# Antibody substitutions at the active site of a thioredoxin

A tryptophan sits just ahead of the Cys-Gly-Pro-Cys motif in Alistipes thioredoxin, the target of this antibody Fv. All structures and changes in binding described here are computed predictions, unconfirmed by measurement.

Target: MKDFDKIIWRDAVTLADFFATWCGPCQAMVPVIDRFQTEMNGRADVYRIDVDDPDMLEIVRRYNISSVPTLVIFRRGEVLWRRSGLIGYRELREAFDTIEQREHAVHH

Starting antibody: VH: QVQLVQSGAEVKKPGESLKISCKGSGYTFTSYQIGWVRQKPGKGLEWVGIIFPLSNWKRYSPSFQGLVTFSADKSSSTAYLQWSSLQASDTAIYYCARDEMYELEILFDVWGQGTTVTVSS VL: QSVLTQPPSASGTPGQRVTISCSGGSSLTGNSRVNWYQQLPATAPKLLIYNNDRRPSGVSDRFSGSKSGTSASLAISGLQSVDEADYFCAAIDSSLGVNLFGGGTKLTVL

A model of the two together, with the target as the first chain:
Amino acid sequence: MKDFDKIIWRDAVTLADFFATWCGPCQAMVPVIDRFQTEMNGRADVYRIDVDDPDMLEIVRRYNISSVPTLVIFRRGEVLWRRSGLIGYRELREAFDTIEQREHAVHH
Amino acid sequence: QVQLVQSGAEVKKPGESLKISCKGSGYTFTSYQIGWVRQKPGKGLEWVGIIFPLSNWKRYSPSFQGLVTFSADKSSSTAYLQWSSLQASDTAIYYCARDEMYELEILFDVWGQGTTVTVSS
Amino acid sequence: QSVLTQPPSASGTPGQRVTISCSGGSSLTGNSRVNWYQQLPATAPKLLIYNNDRRPSGVSDRFSGSKSGTSASLAISGLQSVDEADYFCAAIDSSLGVNLFGGGTKLTVL
Repeated sequence: MKDFDKIIWRDAVTLADFFATWCGPCQAMVPVIDRFQTEMNGRADVYRIDVDDPDMLEIVRRYNISSVPTLVIFRRGEVLWRRSGLIGYRELREAFDTIEQREHAVHH
Repeated sequence: QVQLVQSGAEVKKPGESLKISCKGSGYTFTSYQIGWVRQKPGKGLEWVGIIFPLSNWKRYSPSFQGLVTFSADKSSSTAYLQWSSLQASDTAIYYCARDEMYELEILFDVWGQGTTVTVSS
Repeated sequence: QSVLTQPPSASGTPGQRVTISCSGGSSLTGNSRVNWYQQLPATAPKLLIYNNDRRPSGVSDRFSGSKSGTSASLAISGLQSVDEADYFCAAIDSSLGVNLFGGGTKLTVL
């Protein structure tokens, strides 16, 4: 919980995967998230948040997570993008690339 | 218009196999999980487990692990519950139900009519 | 072991308010979401309340839900004879990642 706040406030881009152990679609996202993490090679950090973990209750409430799976991209404490439901790798990568281009243009 | 229609009642003997079905219509079948729920005569509801038809991912209640098998056929929008060897204690009504999976809970918003399974010698 | 405890029965007269409890002990947390299902005689269960206190479309506002800590409650106001049914709470046991149903409460309308 405290460590999560420090992570999302960095300049580095963080992909958060909000999931539950009883959620089949969440499990279907694992290969997509794993591929993303591998191909980013340190350009983005990936964190998986179990919405049923009592230690994550405040995080789930703070960011208004109301369904699983939910993906959120953070930078400097801001939500840059979010998506609920299944997506494929191509769609996730295109979203990330768009965000990265936009952040470069705004922050030089 | 969202419906789950289950196969008809079954009368079986101990040791026989059985496969019952649950056909979904009026919605995108592969976008939702299907849960199975048992109700023994005069008793409450018991969660058997859940399947996500798109990926064939399954979770069984510990009480049912190894006793039943879930499957789904995406092309026919049908989920299945199967026993390899029925016992008299399997006598019950078996419901399928759709899980509204975009919530923070398993939420059975649509139920099938139930399939009565009777196992007697 | 994991269990949601409900009283086995409840009763009231037409027009009264009746509550049905659901106690999870260690199976529920402050983060848990409790659902309620109504089962009329010889029919399939029907979703009545979700996410502790929300009503799906088509469910009468005579039904309300609440949760405090590890306990949940279903309230039925303006009791009617058609409310005579079995009522089940349900929630995820987060430590096991499984769904639980309470034992059920048979409501009799006198």

Numbering runs sequentially along each chain. Each mutant is built on and compared with the baseline, the best design so far.

## Mutant 1

Heavy-chain Arg59 grazes target Thr21, while heavy-chain Leu104 in CDR-H3 packs against target Val51, Ile65, Ser66 and Ser67. What do p.Arg59Tyr and p.Leu104Ile do?

Result: The mutant ranks far worse. It has no reliable pose, so contacts cannot reveal which substitution is responsible.

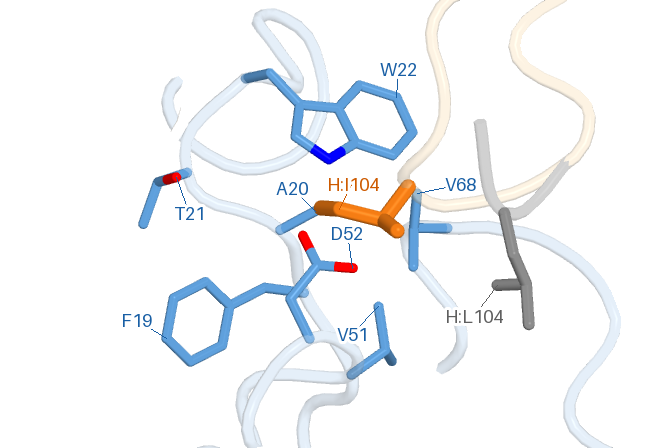
Heavy-chain p.Leu104Ile is overlaid on the baseline pose near target Trp22 and Val51 (old side chain gray, new orange, target blue). These views use one predicted model apiece and draw its polar contacts as dashes; only those that persist from model to model count as bonds in the text.

## Mutant 2

Heavy-chain Trp57 in CDR-H2 covers target Trp22, Cys23, Gly24 and Gln27, and heavy-chain Ile106 also meets Trp22. How do p.Trp57Tyr and p.Ile106Pro fare?

Result: The calculation disfavors them and leaves the pose uncertain. Tyrosine may cover less of the motif, and proline may distort CDR-H3.

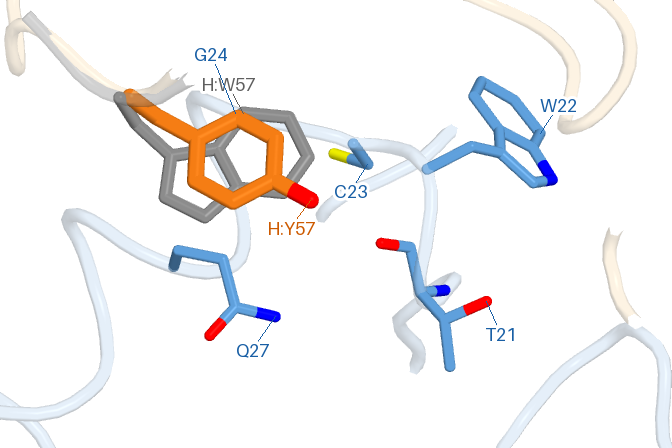
Heavy-chain p.Trp57Tyr is overlaid on the baseline pose near target Trp22 and Gln27.

## Mutant 3

Heavy-chain Met101 rests on target Pro25, and light-chain Ile92 in CDR-L3 on target Trp22. What follows from p.Met101Gly and p.Ile92Phe?

Result: The pair is predicted to boost binding and joins the baseline. Phe92 keeps the Trp22 contact, now ring against ring. Gly101 only skims the target, but neighboring heavy-chain Tyr102 gains packing on target Pro25 and Pro69 and a backbone hydrogen bond with target Val68. Glycine may let the loop settle closer, though either substitution could contribute.

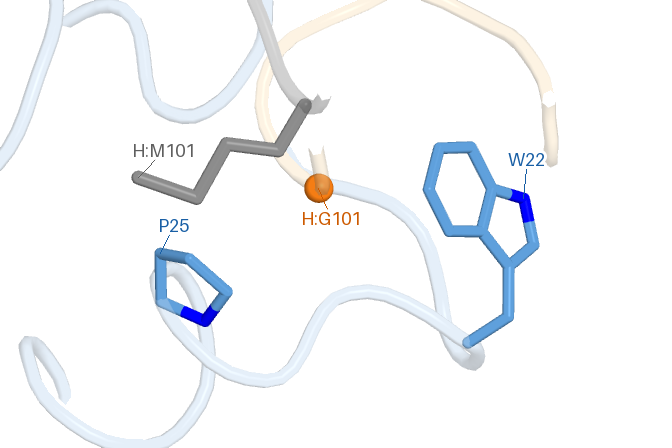
Heavy-chain p.Met101Gly is shown beside target Trp22 and Pro25.

## Mutant 4

Heavy-chain Leu104 spans target Val51 and Ile65 through Ser67, while heavy-chain Glu105 brushes target Trp22. What about p.Leu104Ile with p.Glu105Arg?

Result: This mutant ranks worse. Arg105 forms a salt bridge with target Asp52, but Ile104 retains only Val51 and Ser66. Light-chain Thr29 and Asn31 also lose contacts along target Asp52 to Pro54, so the bridge may not repay what is lost.

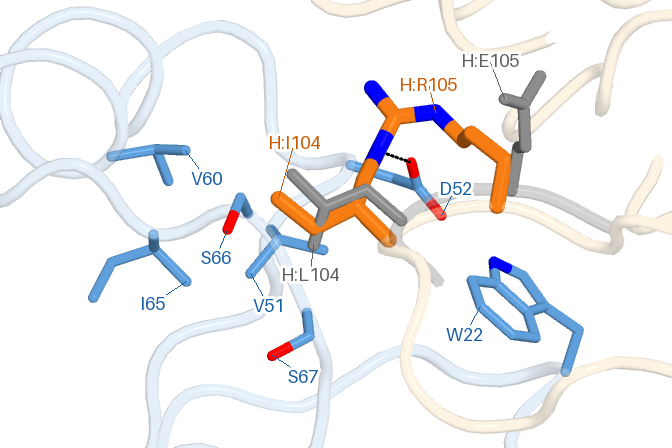
Heavy-chain p.Leu104Ile and p.Glu105Arg appear with target Val51, Asp52 and Ser66.

## Mutant 5

Heavy-chain Gly101 skims target Trp22, Cys23, Pro25 and Val68, and light-chain Gly30 lies at the edge of target Leu57 and Arg61. How do p.Gly101Met and p.Gly30Tyr compare?

Result: They are predicted to diminish binding. Tyr30 hardly reaches Leu57. Met101 returns to Pro25 and heavy-chain Arg59 hydrogen-bonds to the target Thr21 backbone, but heavy-chain Tyr102 loses the contacts gained in mutant 3, suggesting that methionine shifts the loop.

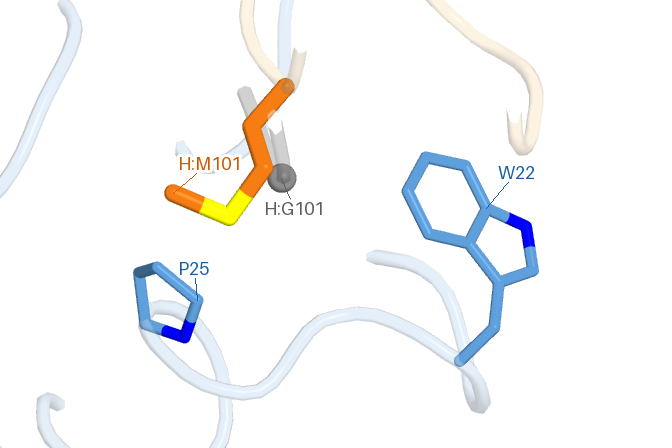
Heavy-chain p.Gly101Met is shown beside target Trp22 and Pro25.

## Mutant 6

Heavy-chain Arg59 lightly touches target Thr21 and Trp22, and heavy-chain Gly101 lies near target Pro25. What do p.Arg59Lys and p.Gly101Leu change?

Result: The ranking is about the same, so the baseline stands. Lys59 packs on Trp22 and Leu101 on Pro25, which heavy-chain Gln33 leaves. The backbone hydrogen bond with target Val68 passes from heavy-chain Tyr102 to Glu103, and light-chain Ser94 gains one to target Asp52. Gains and losses apparently cancel.

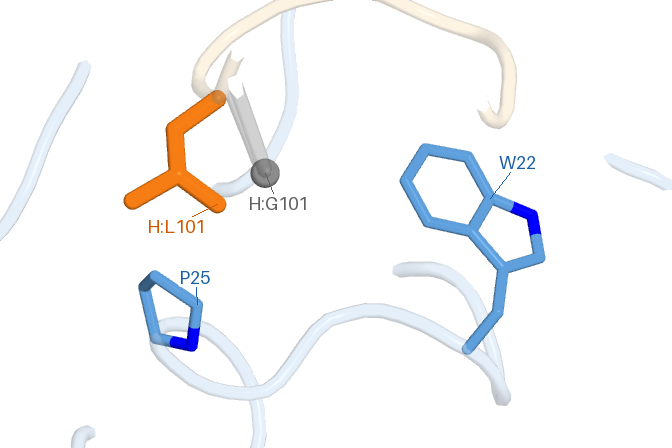
Heavy-chain p.Gly101Leu is shown beside target Trp22 and Pro25.

## Mutant 7

Heavy-chain Phe52 in CDR-H2 lies against target Gly24 and Pro25, while heavy-chain Glu105 grazes target Trp22. What is the effect of p.Phe52Gln and p.Glu105Val?

Result: The calculation strongly disfavors them and finds no dependable pose. Polar glutamine is probably a poor replacement for a flat ring on this Gly-Pro surface.

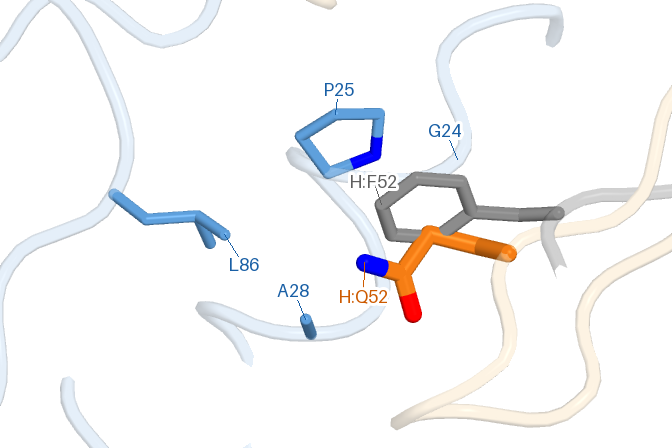
Heavy-chain p.Phe52Gln appears with target Gly24, Pro25 and Leu86.

## Mutant 8

With heavy-chain Phe52 on target Gly24 and Pro25, and heavy-chain Leu104 on the target patch around Val51 and Ile65, how do p.Phe52Trp and p.Leu104Gly fare?

Result: The mutant is predicted to bind far worse, with its placement unresolved. Tryptophan may crowd the motif, while glycine would leave the hydrophobic patch unfilled.

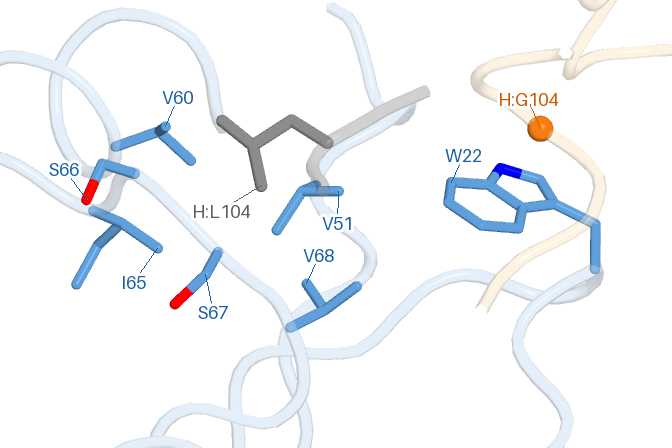
Heavy-chain p.Leu104Gly is overlaid on the baseline pose near target Val51 and Ile65.

## Mutant 9

Heavy-chain Ile50 just reaches target Trp22, and light-chain Gly30 skims target Leu57 and Arg61. What comes of p.Ile50Trp and p.Gly30Pro?

Result: The pair ranks worse. Trp50 packs on Trp22, but heavy-chain Gln33 loses target Pro25, and Pro30 makes no lasting contact. The added bulk may disturb its neighbors, or proline may strain CDR-L1.

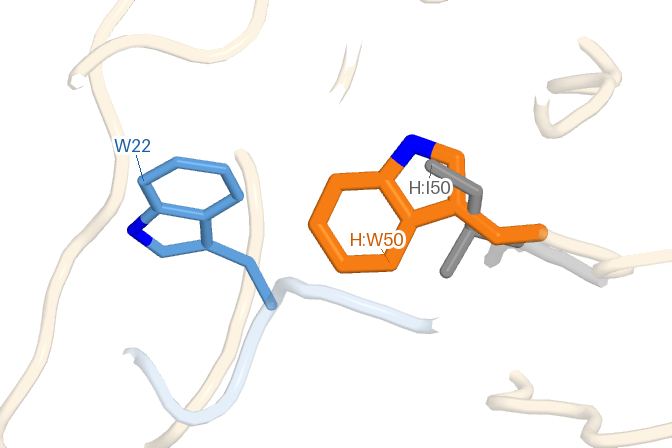
Heavy-chain p.Ile50Trp is shown beside target Trp22.

## Mutant 10

Heavy-chain Leu104 packs around target Val51 and Ile65, and light-chain Phe92 against target Trp22. What happens with p.Leu104Glu and p.Phe92Gln?

Result: Predicted binding diminishes sharply, and no credible pose emerges. Both substitutions put polar groups against hydrophobic surfaces, and burying glutamate's charge is likely to be costly.

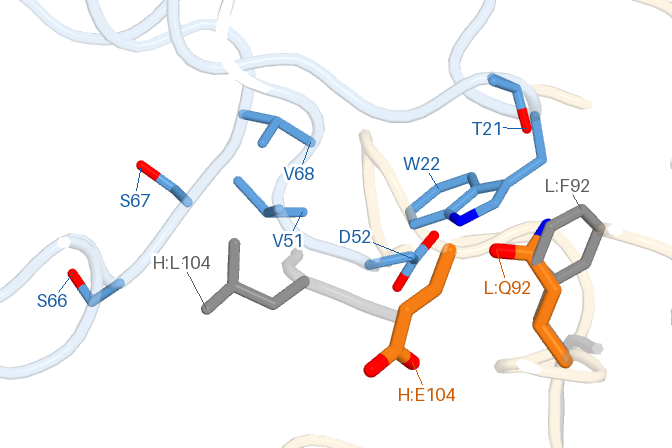
Heavy-chain p.Leu104Glu and light-chain p.Phe92Gln are overlaid on the baseline pose near target Trp22 and Val51.

## Mutant 11

Heavy-chain Tyr102 packs on target Pro25, Pro69, Gly85 and Leu86 and hydrogen-bonds to the Val68 backbone. Heavy-chain Leu104 covers target Val51 and Ile65 through Ser67. How do p.Tyr102Lys and p.Leu104Ile rank?

Result: They rank better and are carried forward. Lys102 merely brushes target Ser66 and Ser67, and Ile104 keeps Val51 and Ile65. The reduced contacts do not explain the gain.

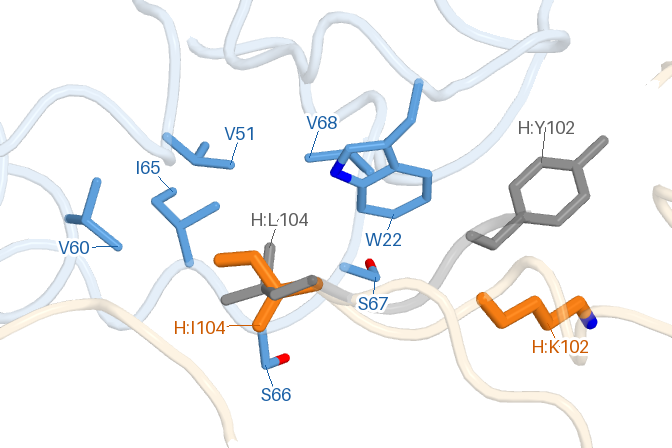
Heavy-chain p.Leu104Ile and p.Tyr102Lys appear with target Val51, Ile65 and Ser67.

## Mutant 12

Heavy-chain Trp57 covers target Trp22 through Gly24 and Gln27, while heavy-chain Arg59 grazes target Thr21 and Trp22. What do p.Trp57Phe and p.Arg59Asn do?

Result: This mutant is strongly disfavored by the calculation and lacks a trustworthy pose. As in mutant 2, a smaller ring may span too little of the motif, although the shorter Asn59 could also matter.

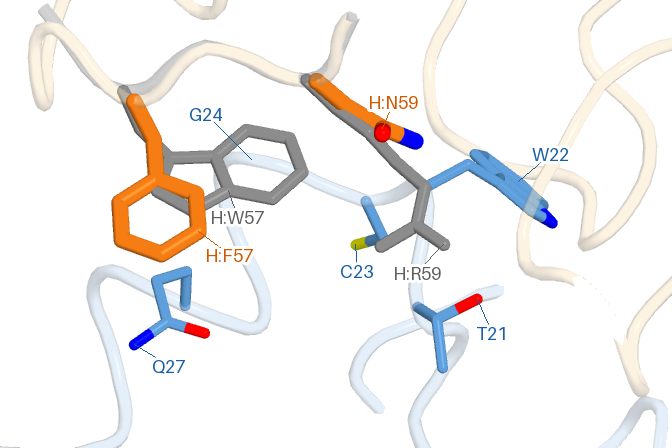
Heavy-chain p.Trp57Phe and p.Arg59Asn are overlaid on the baseline pose near target Thr21 and Trp22.

## Mutant 13

Heavy-chain Phe52 meets target Gly24 and Pro25, and light-chain Phe92 meets target Trp22. What follows from p.Phe52Val and p.Phe92Tyr?

Result: The mutant ranks far worse, and its pose is uncertain. Valine may be too short to cover the Gly-Pro surface, while tyrosine's own effect cannot be separated here.

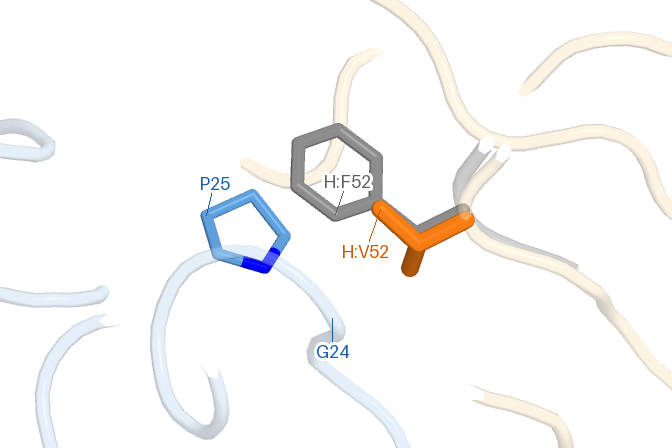
Heavy-chain p.Phe52Val is overlaid on the baseline pose near target Gly24 and Pro25.

## Mutant 14

Heavy-chain Phe52 rests on target Gly24 and Pro25, and heavy-chain Ile106 on target Trp22. How about p.Phe52Met with p.Ile106Trp?

Result: They are predicted to diminish binding greatly, leaving no reliable pose. Methionine lacks a rigid flat face, and tryptophan may overfill the space beside Trp22.

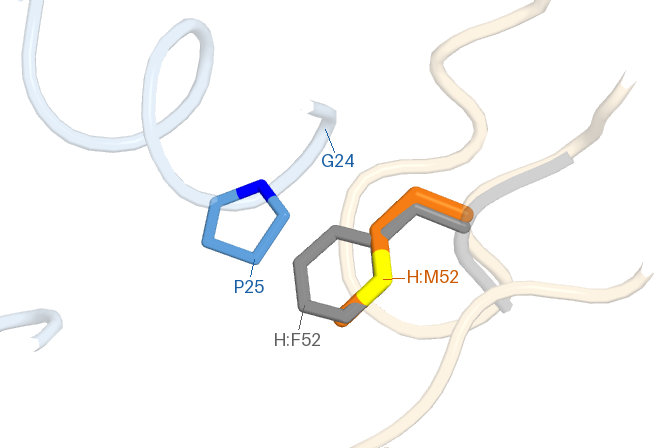
Heavy-chain p.Phe52Met is overlaid on the baseline pose near target Gly24 and Pro25.

## Mutant 15

Heavy-chain Ile104 packs on target Val51 and Ile65, and light-chain Gly30 grazes target Leu57. What do p.Ile104Leu and p.Gly30Asp change?

Result: Predicted binding is essentially unchanged, and neither is kept. Leu104 regains target Ser66 and Ser67, while Asp30 stays peripheral. The patch seems to accept either isomer.

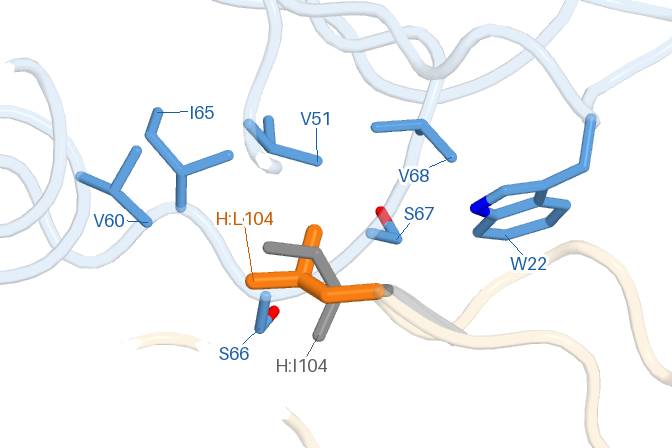
Heavy-chain p.Ile104Leu appears with target Val51, Ile65, Ser66 and Ser67.

## Mutant 16

Heavy-chain Phe52 lies on target Gly24 and Pro25, and light-chain Phe92 on target Trp22. How do p.Phe52Leu and p.Phe92Leu fare?

Result: The mutant is predicted to bind far worse and cannot be placed with confidence. Both positions stay hydrophobic, suggesting that ring shape matters in at least one.

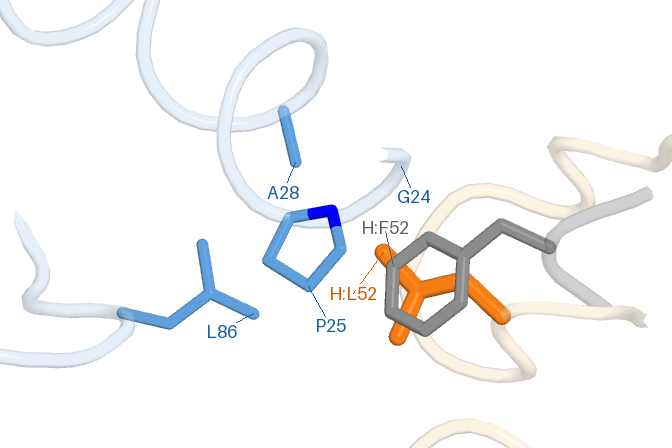
Heavy-chain p.Phe52Leu appears with target Gly24, Pro25 and Leu86.

## Mutant 17

Heavy-chain Ile104 contacts target Val51 and Ile65, and heavy-chain Ile106 contacts target Trp22. What is the effect of p.Ile104Leu and p.Ile106Met?

Result: The mutant ranks level with the baseline, which stays. Leu104 again adds target Ser66 and Ser67, and Met106 holds Trp22. Similar hydrophobic side chains appear interchangeable here.

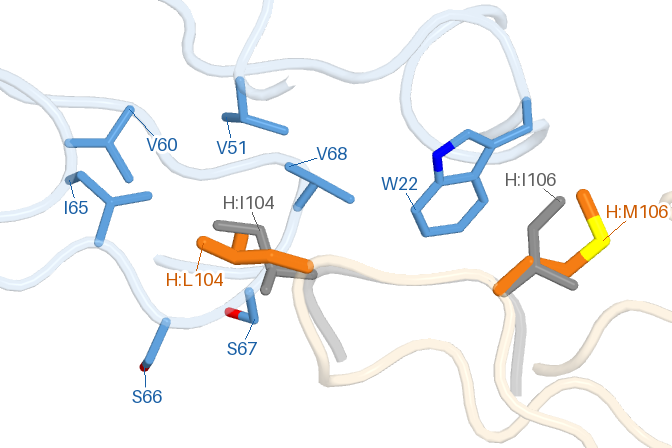
Heavy-chain p.Ile104Leu and p.Ile106Met appear with target Trp22, Val51 and Ile65.

## Mutant 18

Light-chain Asn31 in CDR-L1 hydrogen-bonds to the backbone of target Val51 and Asp53 and packs on Leu57. Light-chain Phe92 packs on target Trp22. What comes of p.Asn31Ser and p.Phe92Tyr?

Result: The calculation favors the pair, which joins the baseline. Tyr92 keeps Trp22, packs on target Asp52 and hydrogen-bonds to target Thr21. Ser31 retains only Leu57, but light-chain Arg33 takes up the Val51 backbone hydrogen bond and forms a salt bridge with Asp52. The smaller serine may make room for it, though neither substitution is tested alone. Tyrosine's fit here points to Val52 as the likelier problem in mutant 13.

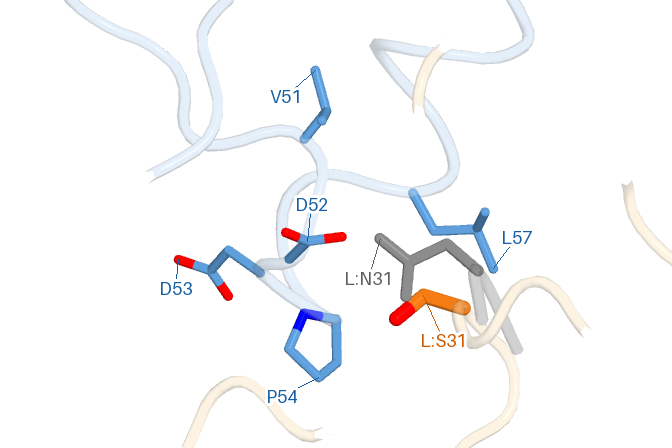
Light-chain p.Asn31Ser appears with target Val51, Asp52, Asp53 and Leu57.

## The final design

Mutant 18 is the best overall, ranking far better than the start with a confidently predicted interface. It carries heavy-chain p.Met101Gly, p.Tyr102Lys and p.Leu104Ile, and light-chain p.Asn31Ser and p.Ile92Tyr.

Final antibody: VH: QVQLVQSGAEVKKPGESLKISCKGSGYTFTSYQIGWVRQKPGKGLEWVGIIFPLSNWKRYSPSFQGLVTFSADKSSSTAYLQWSSLQASDTAIYYCARDEGKEIEILFDVWGQGTTVTVSS VL: QSVLTQPPSASGTPGQRVTISCSGGSSLTGSSRVNWYQQLPATAPKLLIYNNDRRPSGVSDRFSGSKSGTSASLAISGLQSVDEADYFCAAYDSSLGVNLFGGGTKLTVL

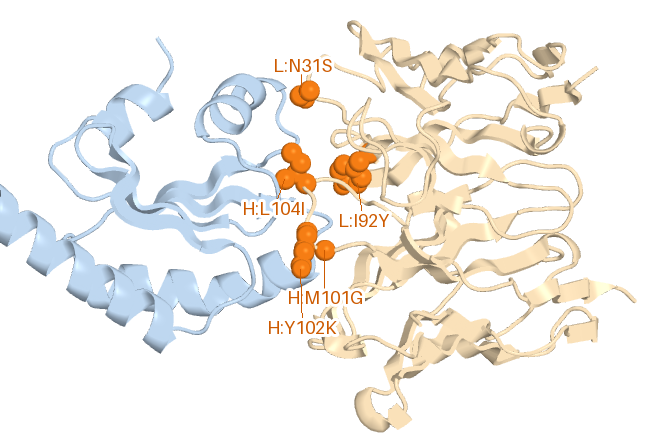
The final complex shows the target in pale blue, the antibody in pale orange and the changed side chains as orange spheres.

## What this target wants

The predictions favor surrounding target Trp22 with heavy-chain Trp57, a medium hydrophobic side chain at heavy-chain 106 and light-chain Tyr92. On target Gly24 and Pro25 they favor heavy-chain Phe52: every mutant replacing it ranks far worse, although each carries a second substitution. The target's Val51 and Ile65 patch suits leucine or isoleucine at heavy-chain 104.

Polar contacts complete the modelled interface. Heavy-chain Gln33 bonds to the backbone of target Trp22 and Gly24, heavy-chain Arg59 to that of target Thr21, and light-chain Arg33 pairs with target Asp52. Heavy-chain Gly101 and Lys102 and light-chain Ser31 are favored in combination with their partner substitutions.

The calculations argue against replacing heavy-chain Phe52, shrinking heavy-chain Trp57, putting glycine or glutamate at heavy-chain 104, placing proline or tryptophan at heavy-chain 106, and adding a contact at the expense of neighboring ones.